# Nanobody substitutions against very short patch repair endonuclease

The target is very short patch repair endonuclease from Alphaproteobacteria: MADTLDKQQRSALMSRIGPSNSKPEMAVRSCLHGLGFRFGLHNSRLLGTPDIVLRKHKTLVFVHGCFWHRHTGCRKATSPKTRVEFWQDKFLANVRRDRRVRRKLRADGWRVITVWECQTVERDRLIKLLARHLSFNRN

The starting nanobody, numbered sequentially along the chain: QVQLQESGGGLVQAGGSLRLSCAVSGITFSRAPLYWYRQAPGKQRELVAIILNNGNTAYADSAKGRFTISRDNTKNTVYLQMDNLKPEDTAVYYCNALDDDGEYWGQGTQVTVSS

Predicted complex (target, then binder):
Amino acid sequence: MADTLDKQQRSALMSRIGPSNSKPEMAVRSCLHGLGFRFGLHNSRLLGTPDIVLRKHKTLVFVHGCFWHRHTGCRKATSPKTRVEFWQDKFLANVRRDRRVRRKLRADGWRVITVWECQTVERDRLIKLLARHLSFNRN
Amino acid sequence: QVQLQESGGGLVQAGGSLRLSCAVSGITFSRAPLYWYRQAPGKQRELVAIILNNGNTAYADSAKGRFTISRDNTKNTVYLQMDNLKPEDTAVYYCNALDDDGEYWGQGTQVTVSS
């Protein structure tokens, strides 16, 4: 039962940057499919390897875990009580990387949508969120 | 200043049809995603149908194959054609629209389906 914190921390990090099919991502795919969109998945040739690519609409969707990507104001963006400086450094690096990725993709003409895992729980709310983003040209 | 006004509800026998209308003012209608919701007595409000500004639609499972959402951007009106109505379709039907900053609801129109 005794796992090192580094191993558990690495596993959580790898699950966030590894292959998808997470429950939140599947929910987003289901809503997009229900709205009649065609999309590609995990295009590694694009910076940040977006989870979902709506090529016809020049739109990228990132499905972010609230803990790792620091969803401001969210209950799931908890702060670990041990190894505080380690986690602060990890969170800051993640936030900076996310910001840089979005900036570069938007500079290349992409609309970048971020969907947080907590926003994927209720289908009605998720489909409205996606409909709003896809109906209005916000870059 | 945003107004959504539903009409077309009423009493209908099972197997019948109704067409609901919702006239919308105070937003840029042609860009807005539009929705129909319903709320049966004692139940939570539920999504029935969606139409995006590009014409794409989505339906709740209970509505698929029987209901059709459409929009007329020249009349700023969204419609819900309801065919093969069942007693469980009895509810107050609400029009719902989004714009850049807000979400807006109509007052609702009653649909009653008798057996």

Every structure and outcome here comes from computation, with nothing measured in an experiment.

## L52Y

Where does L52Y stand relative to the running best, which for now is the starting design?

Far behind in predicted binding. The binder's Leu52, in CDR2, rests against the target's Leu35, Phe37 and Ala131, whereas the tyrosine variant cannot be placed reliably. This nonpolar patch probably suits a compact side chain and lacks room for a ring tipped with a hydroxyl.

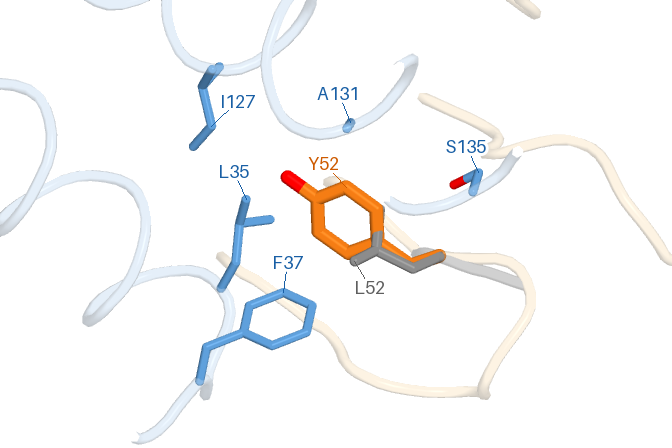
L52Y laid onto the earlier design's pose near the target's Leu35, Phe37 and Ala131, with the old side chain gray, the new one orange and target residues blue. Only one of the repeated predictions is pictured each time, with dashes for its possible hydrogen bonds; a bond that most other predictions lack is treated as absent in the text.

## D100E

Is D100E an improvement or a regression in modelled binding?

An improvement, and it becomes the running best. In the binder's CDR3, Asp100 and Glu100 both lie against the target's Phe136 and hydrogen-bond through their backbone to its Arg132. Glutamate keeps the negative charge and reaches one carbon farther, but the unchanged contacts do not explain the gain.

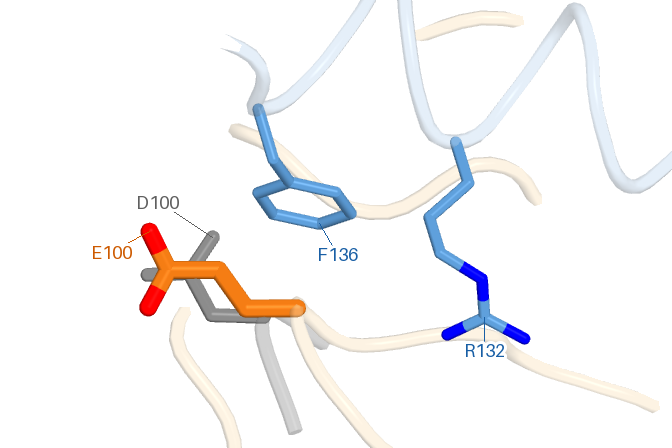
D100E beside the target's Arg132 and Phe136.

## A58G

Does A58G enhance predicted affinity, reduce it or leave it alone?

It leaves it about the same and is not carried forward. In the running best, Ala58 of the binder's CDR2 only grazes the target's Gly34, and glycine does likewise. The methyl group appears to contribute little.

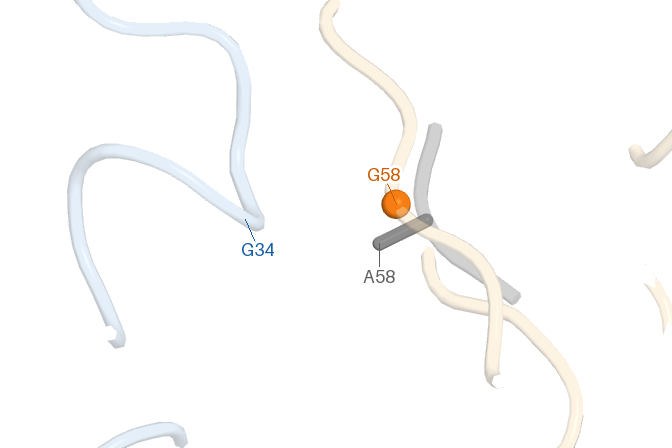
A58G beside the target's Gly34.

## N96L

Is the N96L variant predicted to be a stronger binder than the running best?

No, roughly equivalent, so Asn96 stays. This CDR3 residue of the binder hydrogen-bonds to the target's Lys128, while leucine makes nonpolar contact with the same residue. Lysine has a hydrocarbon stem beneath its charged tip, so one kind of contact may compensate for the other.

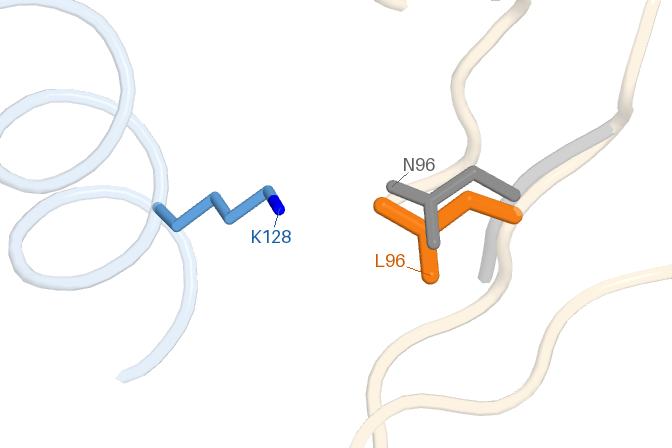
N96L beside the target's Lys128.

## N56R

Does N56R reduce the binder's modelled hold on the target?

Yes, the predicted hold is weaker, and the substitution is dropped. The binder's Asn56, in CDR2, forms a hydrogen bond with the backbone of the target's Leu35. Arginine bonds to the backbone of Gly36 instead and leans on Phe37. The short amide may fit this stretch better than a long, flexible, charged side chain that is costly to hold in place.

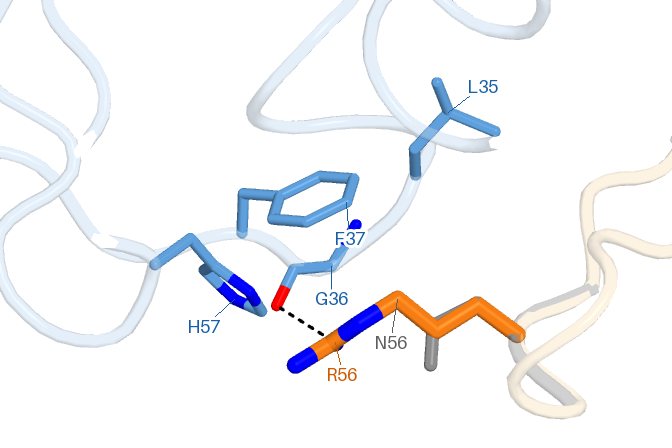
N56R near the target's Leu35, Gly36 and Phe37, with the old binder laid onto the new pose.

## N54Y

Does N54Y improve or worsen predicted binding?

Neither; it looks neutral, and the running best is unchanged. Asn54 in the binder's CDR2 just brushes the target's Phe37 and His57. Tyrosine settles against both, reaches the target's Leu134 and hydrogen-bonds to that residue's backbone. The fuller contact brings no clear benefit, perhaps because this position lies at the rim of the interface.

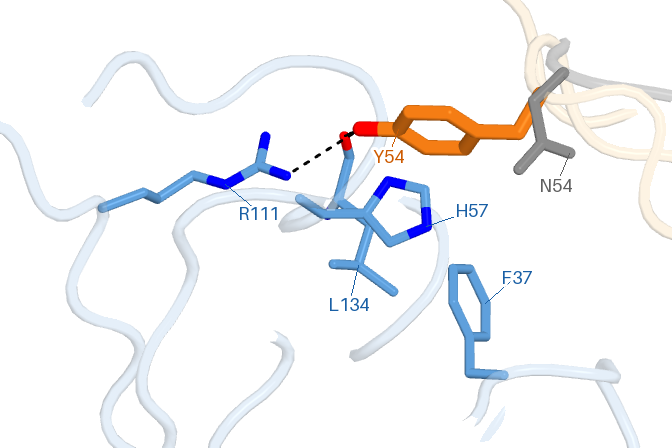
N54Y among the target's Phe37, His57 and Leu134.

## Y35H

How does Y35H compare with the running best?

It falls far behind in predicted binding and is set aside. The binder's Tyr35, in CDR1, lies against the target's Lys128, but with histidine no dependable complex emerges. A tyrosine ring offers a broad face to a lysine side chain, which the smaller, more polar histidine probably cannot match.

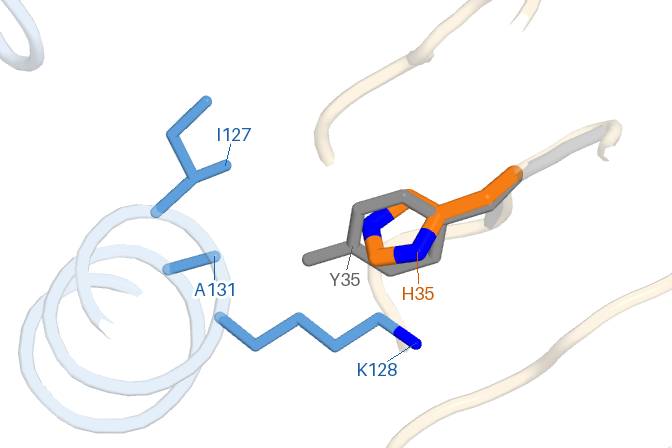
Y35H laid onto the earlier design's pose near the target's Ile127, Lys128 and Ala131.

## N54L

In modelled binding, is N54L a step forward or back?

Neither; it performs on par and is not kept. Leucine turns the light touch of the binder's Asn54 on the target's Phe37 and His57 into closer contact with Phe37 alone. Elsewhere, the binder's Arg31 gains a hydrogen bond to the backbone of the target's Phe136. With amide, aromatic and aliphatic side chains faring alike, position 54 seems permissive.

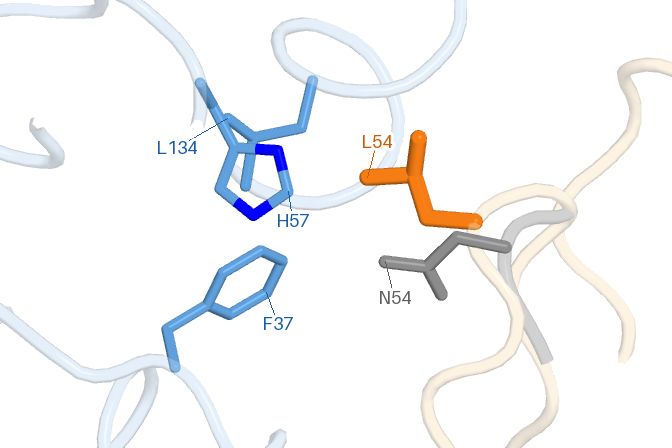
N54L near the target's Phe37, His57 and Leu134.

## P33Y

Is P33Y expected to be affinity-enhancing, affinity-reducing or neutral?

Strongly affinity-reducing in the prediction, so Pro33 remains. This proline in the binder's CDR1 nestles against Ala131, Ser135 and Phe136 on a target helix, and the tyrosine variant yields no trustworthy pose. The large ring probably crowds the helix, and losing proline may also loosen the loop.

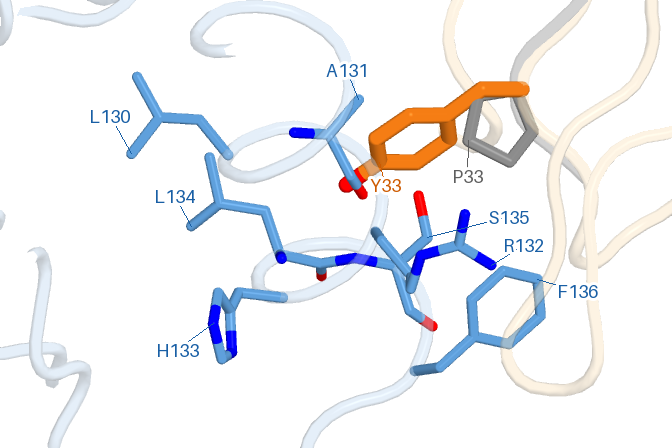
P33Y laid onto the earlier design's pose near the target's Ala131, Ser135 and Phe136.

## A32I

Does A32I give a stronger predicted binder?

No, a weaker one, and Ala32 is retained. In the binder's CDR1, alanine skims the target's Phe136, while isoleucine makes no consistent contact. Other binder residues lose their partners too: Arg31 leaves Phe136, Pro33 leaves Ala131, and Gly102 gives up its backbone hydrogen bond to Arg132. The binder's Asn53 does gain a hydrogen bond to the backbone of the target's Ser135. The branched side chain may shift CDR1 enough to unsettle the wider fit.

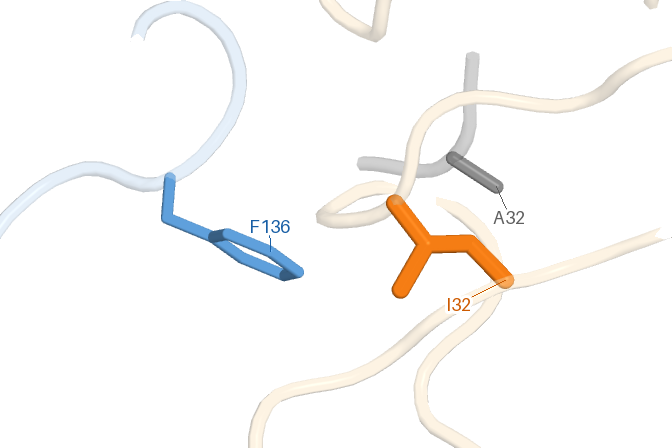
A32I near the target's Phe136.

## I50R

Does I50R loosen or tighten the modelled hold on the target?

It greatly loosens the predicted hold and is discarded. The binder's Ile50, in CDR2, sits against the target's Leu35 and Ile127, and with arginine the binding arrangement becomes uncertain. A likely cause is a long, charged side chain forced among hydrophobic residues that cannot satisfy its charge.

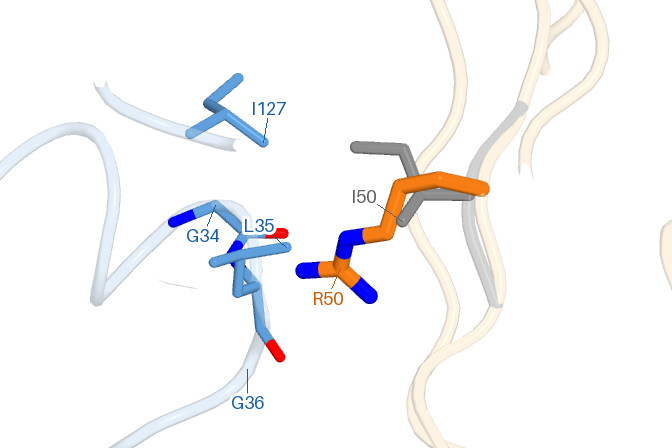
I50R laid onto the earlier design's pose near the target's Leu35 and Ile127.

## A58Q

Does A58Q help or harm predicted binding?

Neither to any clear degree, so Ala58 stays. Glutamine in the binder's CDR2 presses on the target's Gly34, which alanine only skirts. Since glycine also makes little difference, this position probably has room to spare and carries little of the interface.

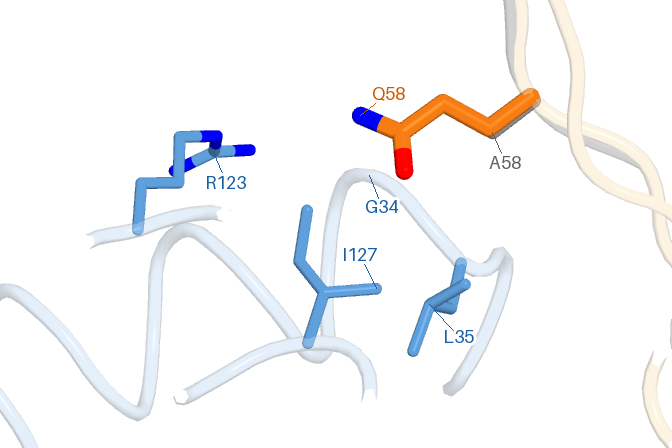
A58Q near the target's Gly34 and Leu35.

## N53T

Where does N53T place against the running best?

Far behind in predicted binding, and it goes no further. Asn53 in the binder's CDR2 makes only glancing contact with the target's Ser135, yet the threonine variant has no reliable pose. So light a contact does not explain the loss. One possibility is that asparagine permits a backbone turn that threonine, branched close to the backbone, disfavors.

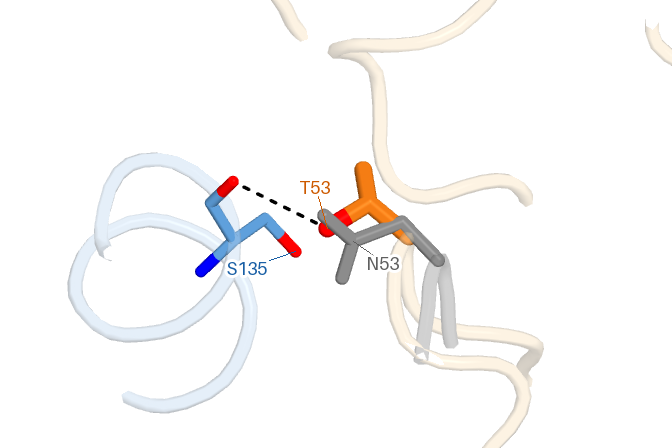
N53T near the target's Ser135.

## L98D

Does L98D mark an improvement or a regression in modelled binding?

An improvement, and it joins D100E in the running best. Leu98 in the binder's CDR3 offers the target's Lys128 and Arg132 only nonpolar contact. Aspartate forms salt bridges with both and also lies against Arg132 and Phe136. Placing a negative charge between these positive residues is the likely source of the gain.

The surrounding fit shifts as well. The binder's Tyr35 now meets the target's Ala131, and the backbone of framework residue Leu47 hydrogen-bonds to the target's Asp124. The binder's Tyr37, also in the framework, loses both its hydrogen bond and its packing with Lys128.

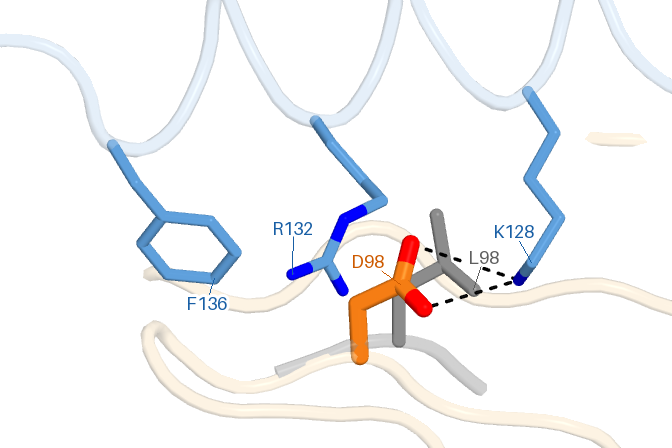
L98D beside the target's Lys128, Arg132 and Phe136.

## Y35K

What does Y35K do to predicted affinity?

It reduces it sharply and is not adopted. Tyr35 in the binder's CDR1 rests against the target's Lys128 and Ala131, while lysine finds no lasting partner and the binder takes a different pose. Repulsion from Lys128 may contribute, but histidine also fares badly here, so the loss of the tyrosine ring is the likelier shared cause.

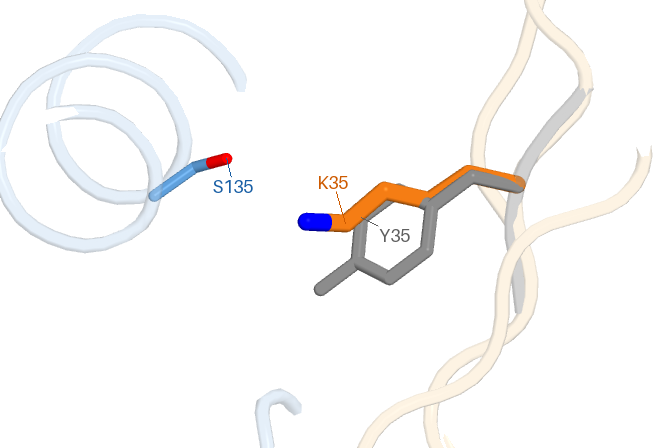
Y35K with the target's Ser135 drawn and the old binder laid onto the new pose.

## The final design: L98D/D100E

The best design overall carries L98D/D100E. Its predicted binding is far better than that of the starting nanobody, though its modelled interface is only moderately certain.

Its sequence is: QVQLQESGGGLVQAGGSLRLSCAVSGITFSRAPLYWYRQAPGKQRELVAIILNNGNTAYADSAKGRFTISRDNTKNTVYLQMDNLKPEDTAVYYCNADDEDGEYWGQGTQVTVSS

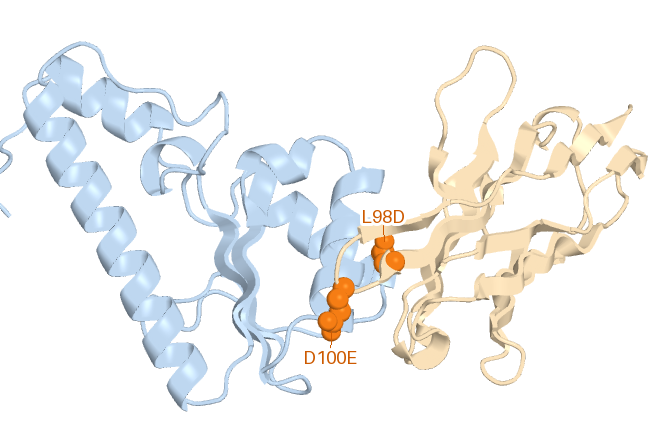
The final complex, with the target pale blue, the binder pale orange and the side chains changed by L98D/D100E as orange spheres.

## What this target wants from a binder

The predictions favor an acidic CDR3 facing the target's Lys128 and Arg132. The binder's Asp98 pairs with both, Glu103 pairs with Lys128, and the backbones of Asp99 and Gly102 hydrogen-bond to Arg132. At binder position 100, beside the target's Phe136, glutamate is preferred to aspartate.

They also favor a close, largely nonpolar fit nearby. The binder's Ile50 and Leu52 together cover the target's Leu35, Phe37, Ile127 and Ala131. Its compact Pro33 meets the helix at Ala131, Ser135 and Phe136, and its aromatic Tyr35 lies against Lys128. Small Ala32 and the short amides of Asn53 and Asn56 are also worth keeping.

Binder positions 54, 58 and 96 tolerate the alternatives tried, though added contact there brings no clear predicted gain. The predictions disfavor extra bulk at binder positions 32, 33 and 52, threonine at 53, arginine at 50 or 56, and histidine or lysine in place of Tyr35.